Substitutions in a minibinder against a Fromanvirus tail assembly chaperone

The site on this Fromanvirus tail assembly chaperone posed a problem of mixed chemistry. Its helices displayed leucine, isoleucine and methionine among acidic and basic side chains, so a binder had to cover greasy surface while leaving the charges either paired or in water.

Target sequence: MTNNYTLDKIRTAAKKKYAPVTITLSDETEVELRGLIRLGEKEREKVKSNLEVMELLDKGEGLDDMSDSDKELVADGLNEILKQLAPGLDGRRLVSEIDSDLPTLMEVIGTWIEESQLGEA

Starting sequence of the 91-residue helical minibinder: GKTKLQLMKEELHKQIAGVNNFLLAFNRKNPESSLIILKLFIQLQVIHANAPNAKTIKELKKWIKAFEKHKKKIEKQKKIIEKQAAARAAQ

In silico complex, binder last:
Amino acid sequence: MTNNYTLDKIRTAAKKKYAPVTITLSDETEVELRGLIRLGEKEREKVKSNLEVMELLDKGEGLDDMSDSDKELVADGLNEILKQLAPGLDGRRLVSEIDSDLPTLMEVIGTWIEESQLGEA
Amino acid sequence: GKTKLQLMKEELHKQIAGVNNFLLAFNRKNPESSLIILKLFIQLQVIHANAPNAKTIKELKKWIKAFEKHKKKIEKQKKIIEKQAAARAAQ
Repeated sequence: MTNNYTLDKIRTAAKKKYAPVTITLSDETEVELRGLIRLGEKEREKVKSNLEVMELLDKGEGLDDMSDSDKELVADGLNEILKQLAPGLDGRRLVSEIDSDLPTLMEVIGTWIEESQLGEA
Repeated sequence: GKTKLQLMKEELHKQIAGVNNFLLAFNRKNPESSLIILKLFIQLQVIHANAPNAKTIKELKKWIKAFEKHKKKIEKQKKIIEKQAAARAAQ
């Protein structure tokens, strides 16, 4: 197979690599998750502070080994991070629909990381 | 040519990209530890997003120091996660 690139293919690849992540809610609402580079300094500091609140994760405990109160603390932190990635009503709707389900929060954040490829920007 | 500040930013960016690739691969390999790996990844991305905004070498050195400290944290967590994975496999 040859590596024959058209300009349109190159434009499409660049758009996909830097495209925002979009999550479709049950009511067909589309919520955009911004990369950290698109956040202002204050929003990035909120992301950082919520990660610091989750210091209990530094023990390396898996999800199955965490107490319910620790899971709630982590879910609260991830909810706040999502609100910075998707500000306003859309972000609040996303957080509400997830309903603090930690496996779902982890999947959404994981998808955002995989698709945003922030190390390339 | 490029200023010393710009060269230092480019070197930091290259090193962060290497750690990004490691964490993505490590996350895929260790789904049971994904929560801590995602935390480490997002913490690294905060450094990545802020370091380009440094206007002086002194300011950039603060971000380089933060990155070096974070690499040590990642290495510590890697050992913990690998130990937990080995213990899980022994069950």

All structures and binding changes described here were computed, not measured. In each round a script made substitutions in the parent, meaning the best design up to that point, and the variant was compared with it.

Round 1. Methionine went in place of Leu24, a first-helix residue that grazed target Ile113 and Glu114. The substitution was predicted to impair binding and was dropped. The variant could not be placed reliably on the target, so its contacts offered no explanation.

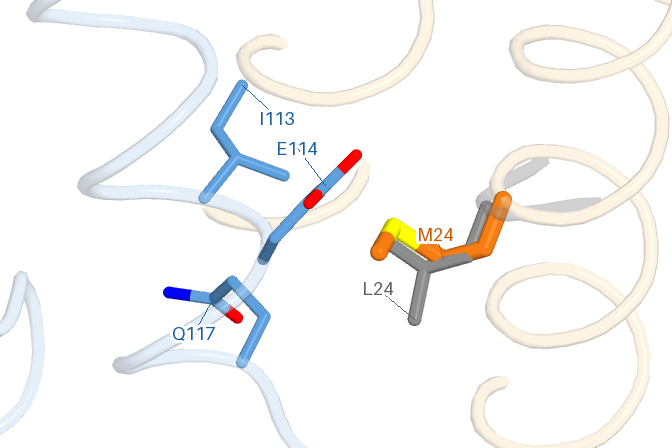
Methionine in place of Leu24 near target Ile113, Glu114 and Gln117, with the old side chain gray, the new one orange and target residues blue. These views use one predicted model apiece and draw its polar contacts as dashes; the text counts only contacts that most of the models share.

Round 2. Alanines went in place of Leu35 and Lys39 on the second helix. Leu35 had rested on target Leu57, Met66, Val74 and Met106. Lys39 had lain against target Leu51 and Leu57, with a hydrogen bond to the Met54 backbone and a salt bridge to Asp58. The calculation strongly disfavored the pair, and the parent stayed. No dependable bound structure emerged. Stripping away both nonpolar bulk and a charge pair was the likely cause, though the two effects could not be separated.

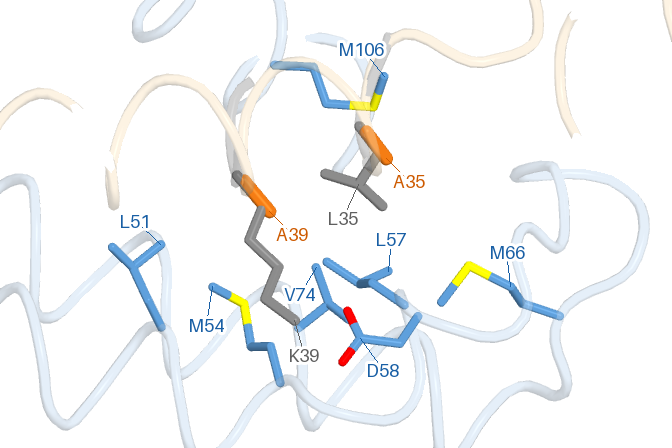
Alanines in place of Leu35 and Lys39, laid onto the parent's pose, with target Leu51, Met54, Leu57, Asp58, Met66, Val74 and Met106.

Round 3. On the third helix, glutamate was put in place of Lys73, which had formed a salt bridge with target Asp58. This was disfavored by the calculation and discarded. The variant's position was uncertain, but an acid facing Asp58 would plausibly have turned attraction into repulsion.

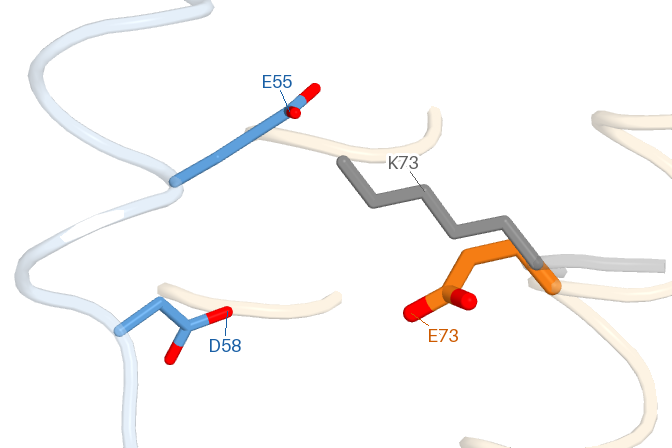
Glutamate in place of Lys73, with target Glu55 and Asp58.

Round 4. Leucine went in place of Val46, which had leaned on target Lys48 from the second helix. It was predicted to improve binding greatly, and the variant became the parent. Leu46 reached target Leu36, Arg44 and Val47 as well as Lys48, although binder Ile42 lost touch with target Ile113. The longer side chain probably filled space that valine had left open among nonpolar residues and the carbon stems of basic ones.

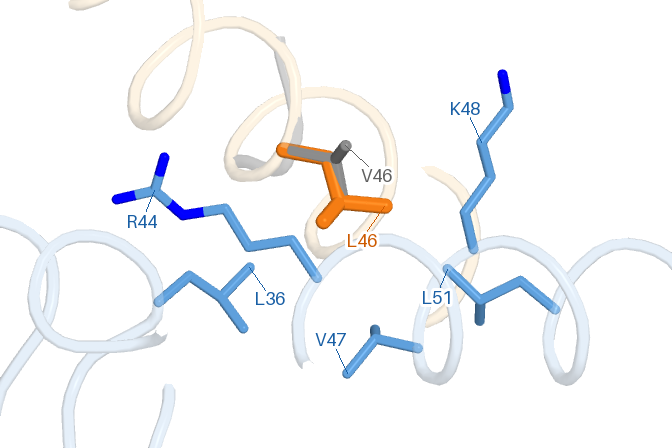
Leucine in place of Val46, with target Leu36, Arg44, Val47, Lys48 and Leu51.

Round 5. The first helix received arginine in place of His13 and glutamine in place of Asn20. His13 had brushed target Ala121, and Asn20 had sat against target Leu118. Predicted binding hardly moved, so neither was kept. Arg13 only skimmed target Glu120 and Ala121, while Gln20 hydrogen-bonded to target Gln117. Binder Lys39 lost its bond to the target backbone, which may have offset that gain.

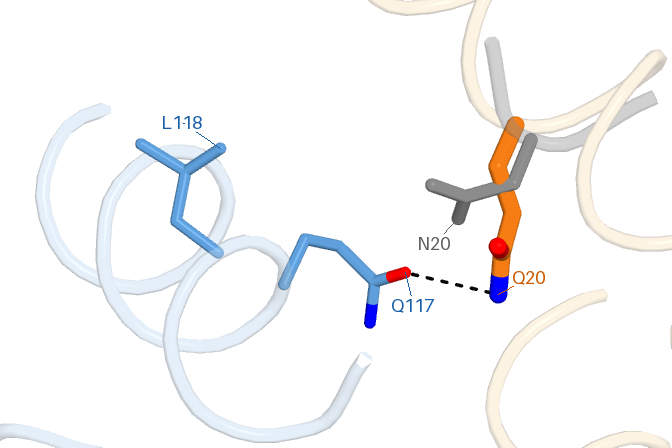
Glutamine in place of Asn20, with target Gln117 and Leu118.

Round 6. Asparagine went in place of Glu32, a loop residue just touching target Gly62, and glycine in place of Phe41, which had covered target Ile113 and Gln117 from the second helix. The calculation showed no real preference, and the parent was retained. Asn32 remained marginal, and Gly41 scarcely reached target Ile113. The aromatic ring apparently contributed little, unless new packing by binder Ile42 and Gln45 compensated for it.

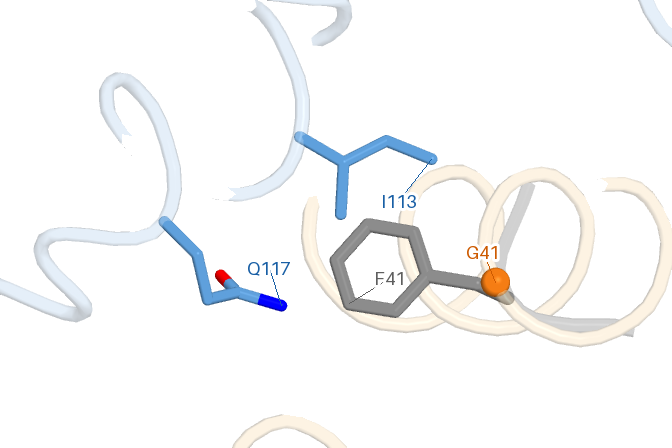
Glycine in place of Phe41, with target Ile113 and Gln117.

Round 7. The first helix took phenylalanine in place of Asn21, which had no steady partner, and tyrosine in place of Leu24, which lay against target Glu114. Together they were predicted to impair binding severely and were rejected. Phe21 found no lasting contact, Tyr24 stayed on Glu114, and binder Leu35, Ile36 and Lys39 all left target Leu57. The two rings may have shifted the binder, but the contacts did not explain so large a penalty.

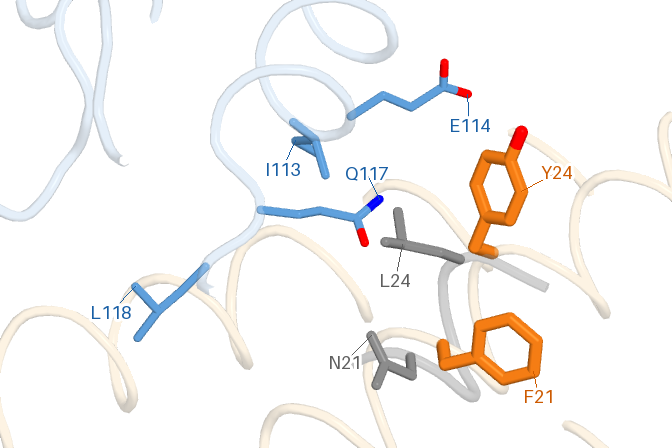
Phenylalanine in place of Asn21 and tyrosine in place of Leu24, with target Ile113, Glu114, Gln117 and Leu118.

Round 8. Valine was tried in place of Ile42, which met target Leu51 and Trp112 from the middle of the second helix. Although only one carbon shorter, it was strongly disfavored by the calculation and went no further. Val42 kept Leu51 but lost Trp112, and binder Leu35, Ile36 and Lys39 again came off target Leu57. Isoleucine's reach seemed necessary to seat the helix.

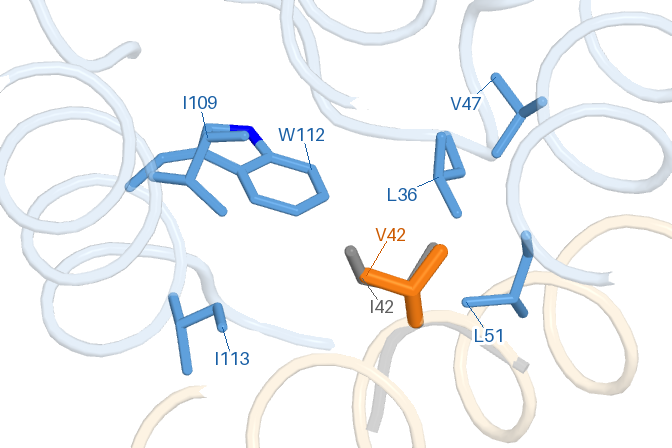
Valine in place of Ile42, with target residues including Leu51, Ile109, Trp112 and Ile113.

Round 9. The second helix received glutamate in place of Gln43, which had grazed target Leu51, and methionine in place of Pro52, which had no steady contact. The calculation favored the pair, and both were carried forward. Met52 settled on target Ile37. Glu43 pressed on target Leu51, though near the like charge of Asp58, and binder Arg28 lost its salt bridge to target Glu114. Added nonpolar contact and the removal of a helical proline may have outweighed those costs, but neither substitution was tested alone.

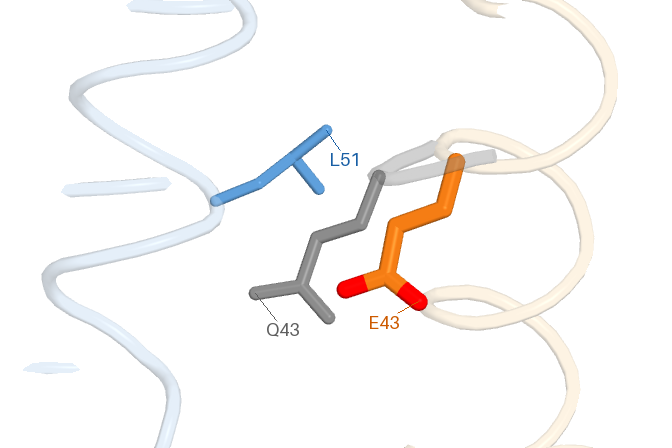
Glutamate in place of Gln43, with target Leu51.

Round 10. Alanine went in place of Ile36, a second-helix neighbor of target Leu57. Predicted binding was essentially unchanged, and isoleucine stayed. Ala36 only brushed target Asp58 and Gly60, while binder Lys73 gained a salt bridge to target Glu55. Contact with Leu57 thus looked dispensable or easily replaced.

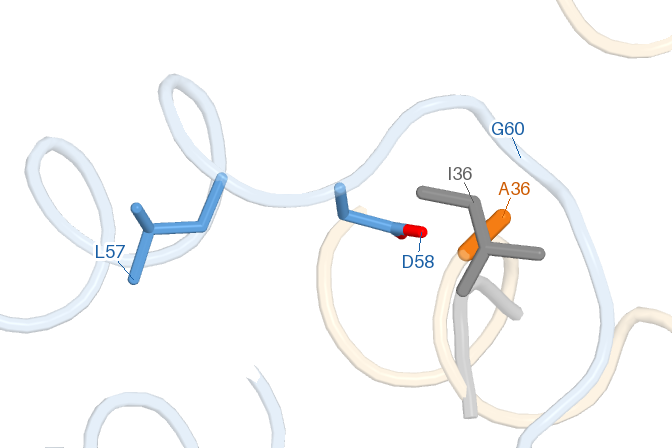
Alanine in place of Ile36, with target Leu57, Asp58 and Gly60.

Round 11. Serine was put in place of Asn50, which had hydrogen-bonded to target Arg44 from late in the second helix. The substitution was predicted to impair binding and was set aside. Ser50 made only glancing contact with Arg44, probably being too short to accept the same bond. Farther off, binder Lys73 lost its pairing with target Asp58.

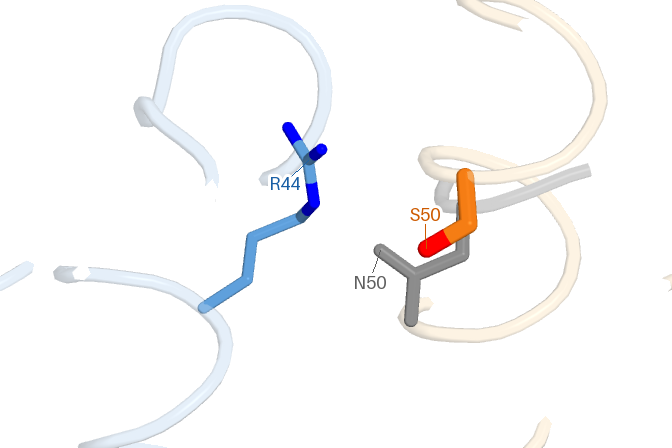
Serine in place of Asn50, with target Arg44.

Round 12. Tyrosine went in place of Leu46, which had nestled among target Leu36, Arg44, Val47 and Lys48. The two came out about level in the calculation, so leucine remained. Tyr46 kept Arg44 and Lys48 and traded the other two contacts for a hydrogen bond to target Glu45. The site evidently accommodated more than one side chain larger than valine.

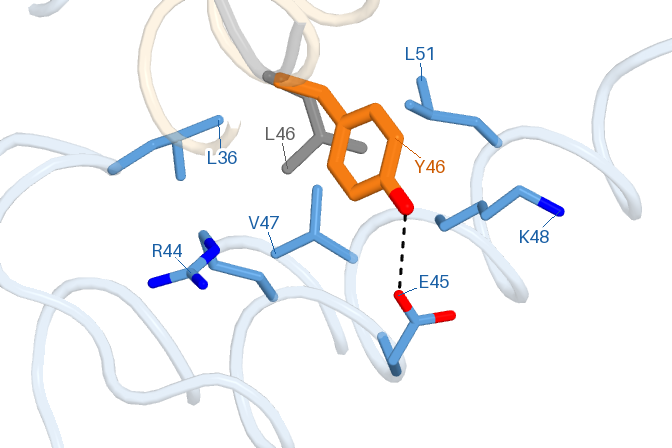
Tyrosine in place of Leu46, with target Leu36, Arg44, Glu45, Val47, Lys48 and Leu51.

Round 13. Near the end of the third helix, asparagine went in place of Gln84, which had hydrogen-bonded to the backbone of target Gly60. The calculation neither favored nor disfavored it, and the parent stood. The shorter amide lost the bond and hardly reached Gly60, suggesting that this link to a target loop was worth little.

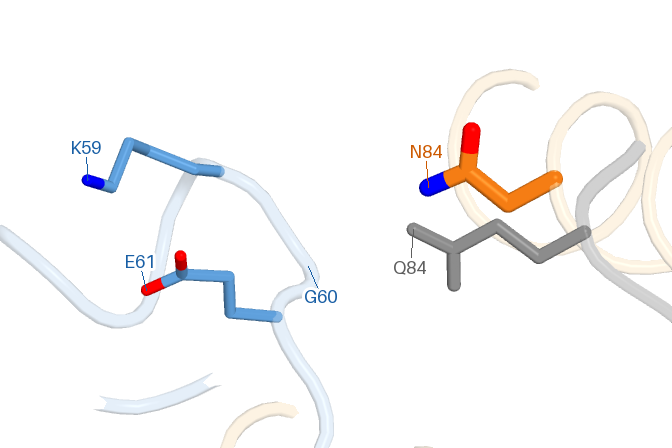
Asparagine in place of Gln84, with target Lys59, Gly60 and Glu61.

Round 14. Isoleucine was tried in place of Phe41, which lay on target Ile113. This was predicted to improve binding and gave a new parent. Ile41 held the same contact, and binder Ile42 regained its own with Ile113. Since the glycine variant had shown no net loss, the ring may have hindered its neighbor as much as it helped, whereas isoleucine could pack without crowding.

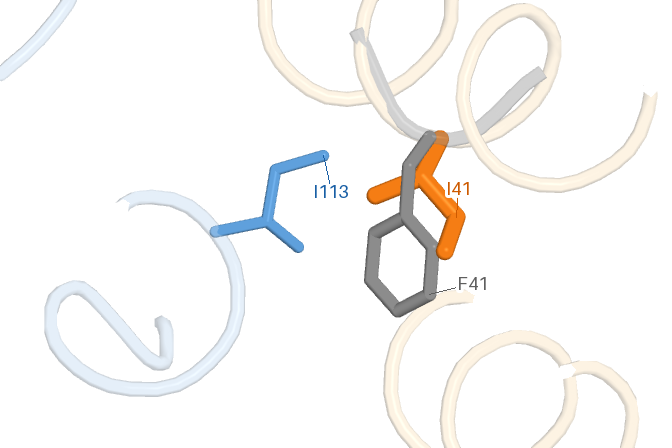
Isoleucine in place of Phe41, with target Ile113.

Round 15. Methionine went in place of Asn20, which had touched target Leu118, and phenylalanine in place of Leu35, then set among target Leu57, Met66, Leu102 and Met106. The combination was disfavored by the calculation and not kept. Met20 met target Leu118 and Gly119. Phe35 kept both target methionines but exchanged Leu57 and Leu102 for Met54, Asp58 and Val74. The ring may have fitted this patch poorly, though Met20 could also have been responsible.

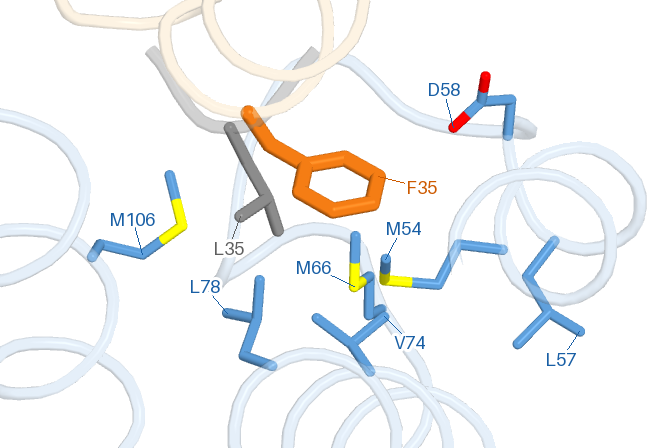
Phenylalanine in place of Leu35, with target residues including Met54, Leu57, Met66, Val74 and Met106.

Round 16. Tyrosine was put in place of Leu38, which had spanned target Met106 and Ile113 from the second helix. Predicted binding stayed about the same, and leucine was retained. Tyr38 kept both partners and added target Gly110, whose lack of a side chain presumably left room for the ring. Contacts lost elsewhere may have cancelled any benefit.

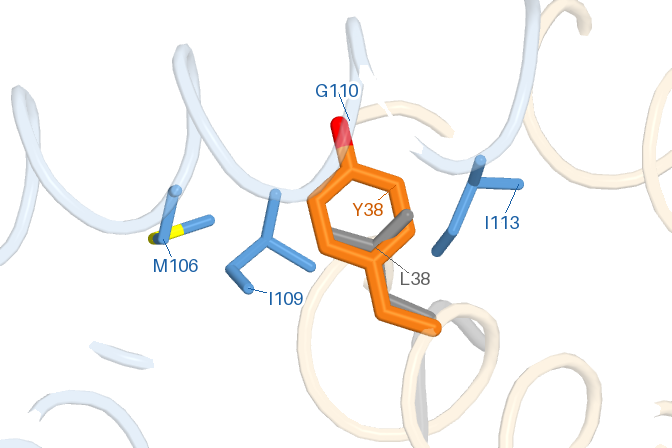
Tyrosine in place of Leu38, with target Met106, Ile109, Gly110 and Ile113.

The best design was the variant from round 14, carrying Ile41, Glu43, Leu46 and Met52. It was predicted to bind far better than the start, and its interface was modelled with confidence.

Final sequence: GKTKLQLMKEELHKQIAGVNNFLLAFNRKNPESSLIILKLIIELQLIHANAMNAKTIKELKKWIKAFEKHKKKIEKQKKIIEKQAAARAAQ

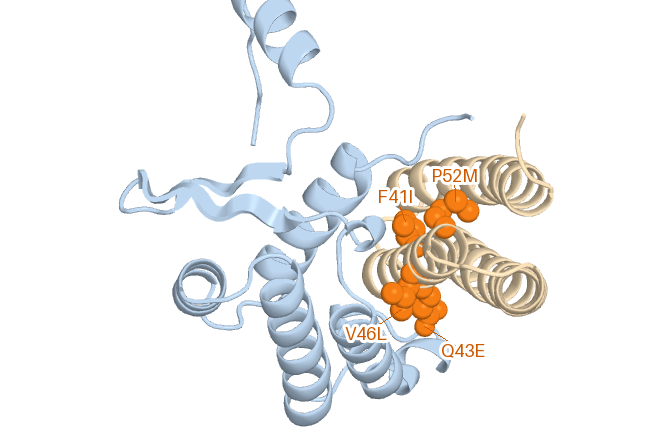
The final complex, with the target pale blue, the binder pale orange and the side chains that differ from the start as orange spheres.

The predictions favored an interface carried by the binder's second helix. They preferred isoleucine at 42 between target Leu51, Ile109 and Ile113, a branched aliphatic residue at 41 against target Ile113, and something larger than valine at 46 beside target Arg44 and Lys48. The preferred polar partners were binder Asn50 for target Arg44 and binder Lys73 for target Asp58. Support for binder Leu35 and Lys39, and for Glu43 with Met52, came only from double substitutions, while positions 36, 38 and 84 tolerated the changes tried. The calculation argued against shortening binder residues 42 or 50, reversing the charge at 73, trimming 35 and 39 together, or placing methionine at 24. It also disfavored paired aromatic rings at 21 and 24, and Phe35 combined with Met20.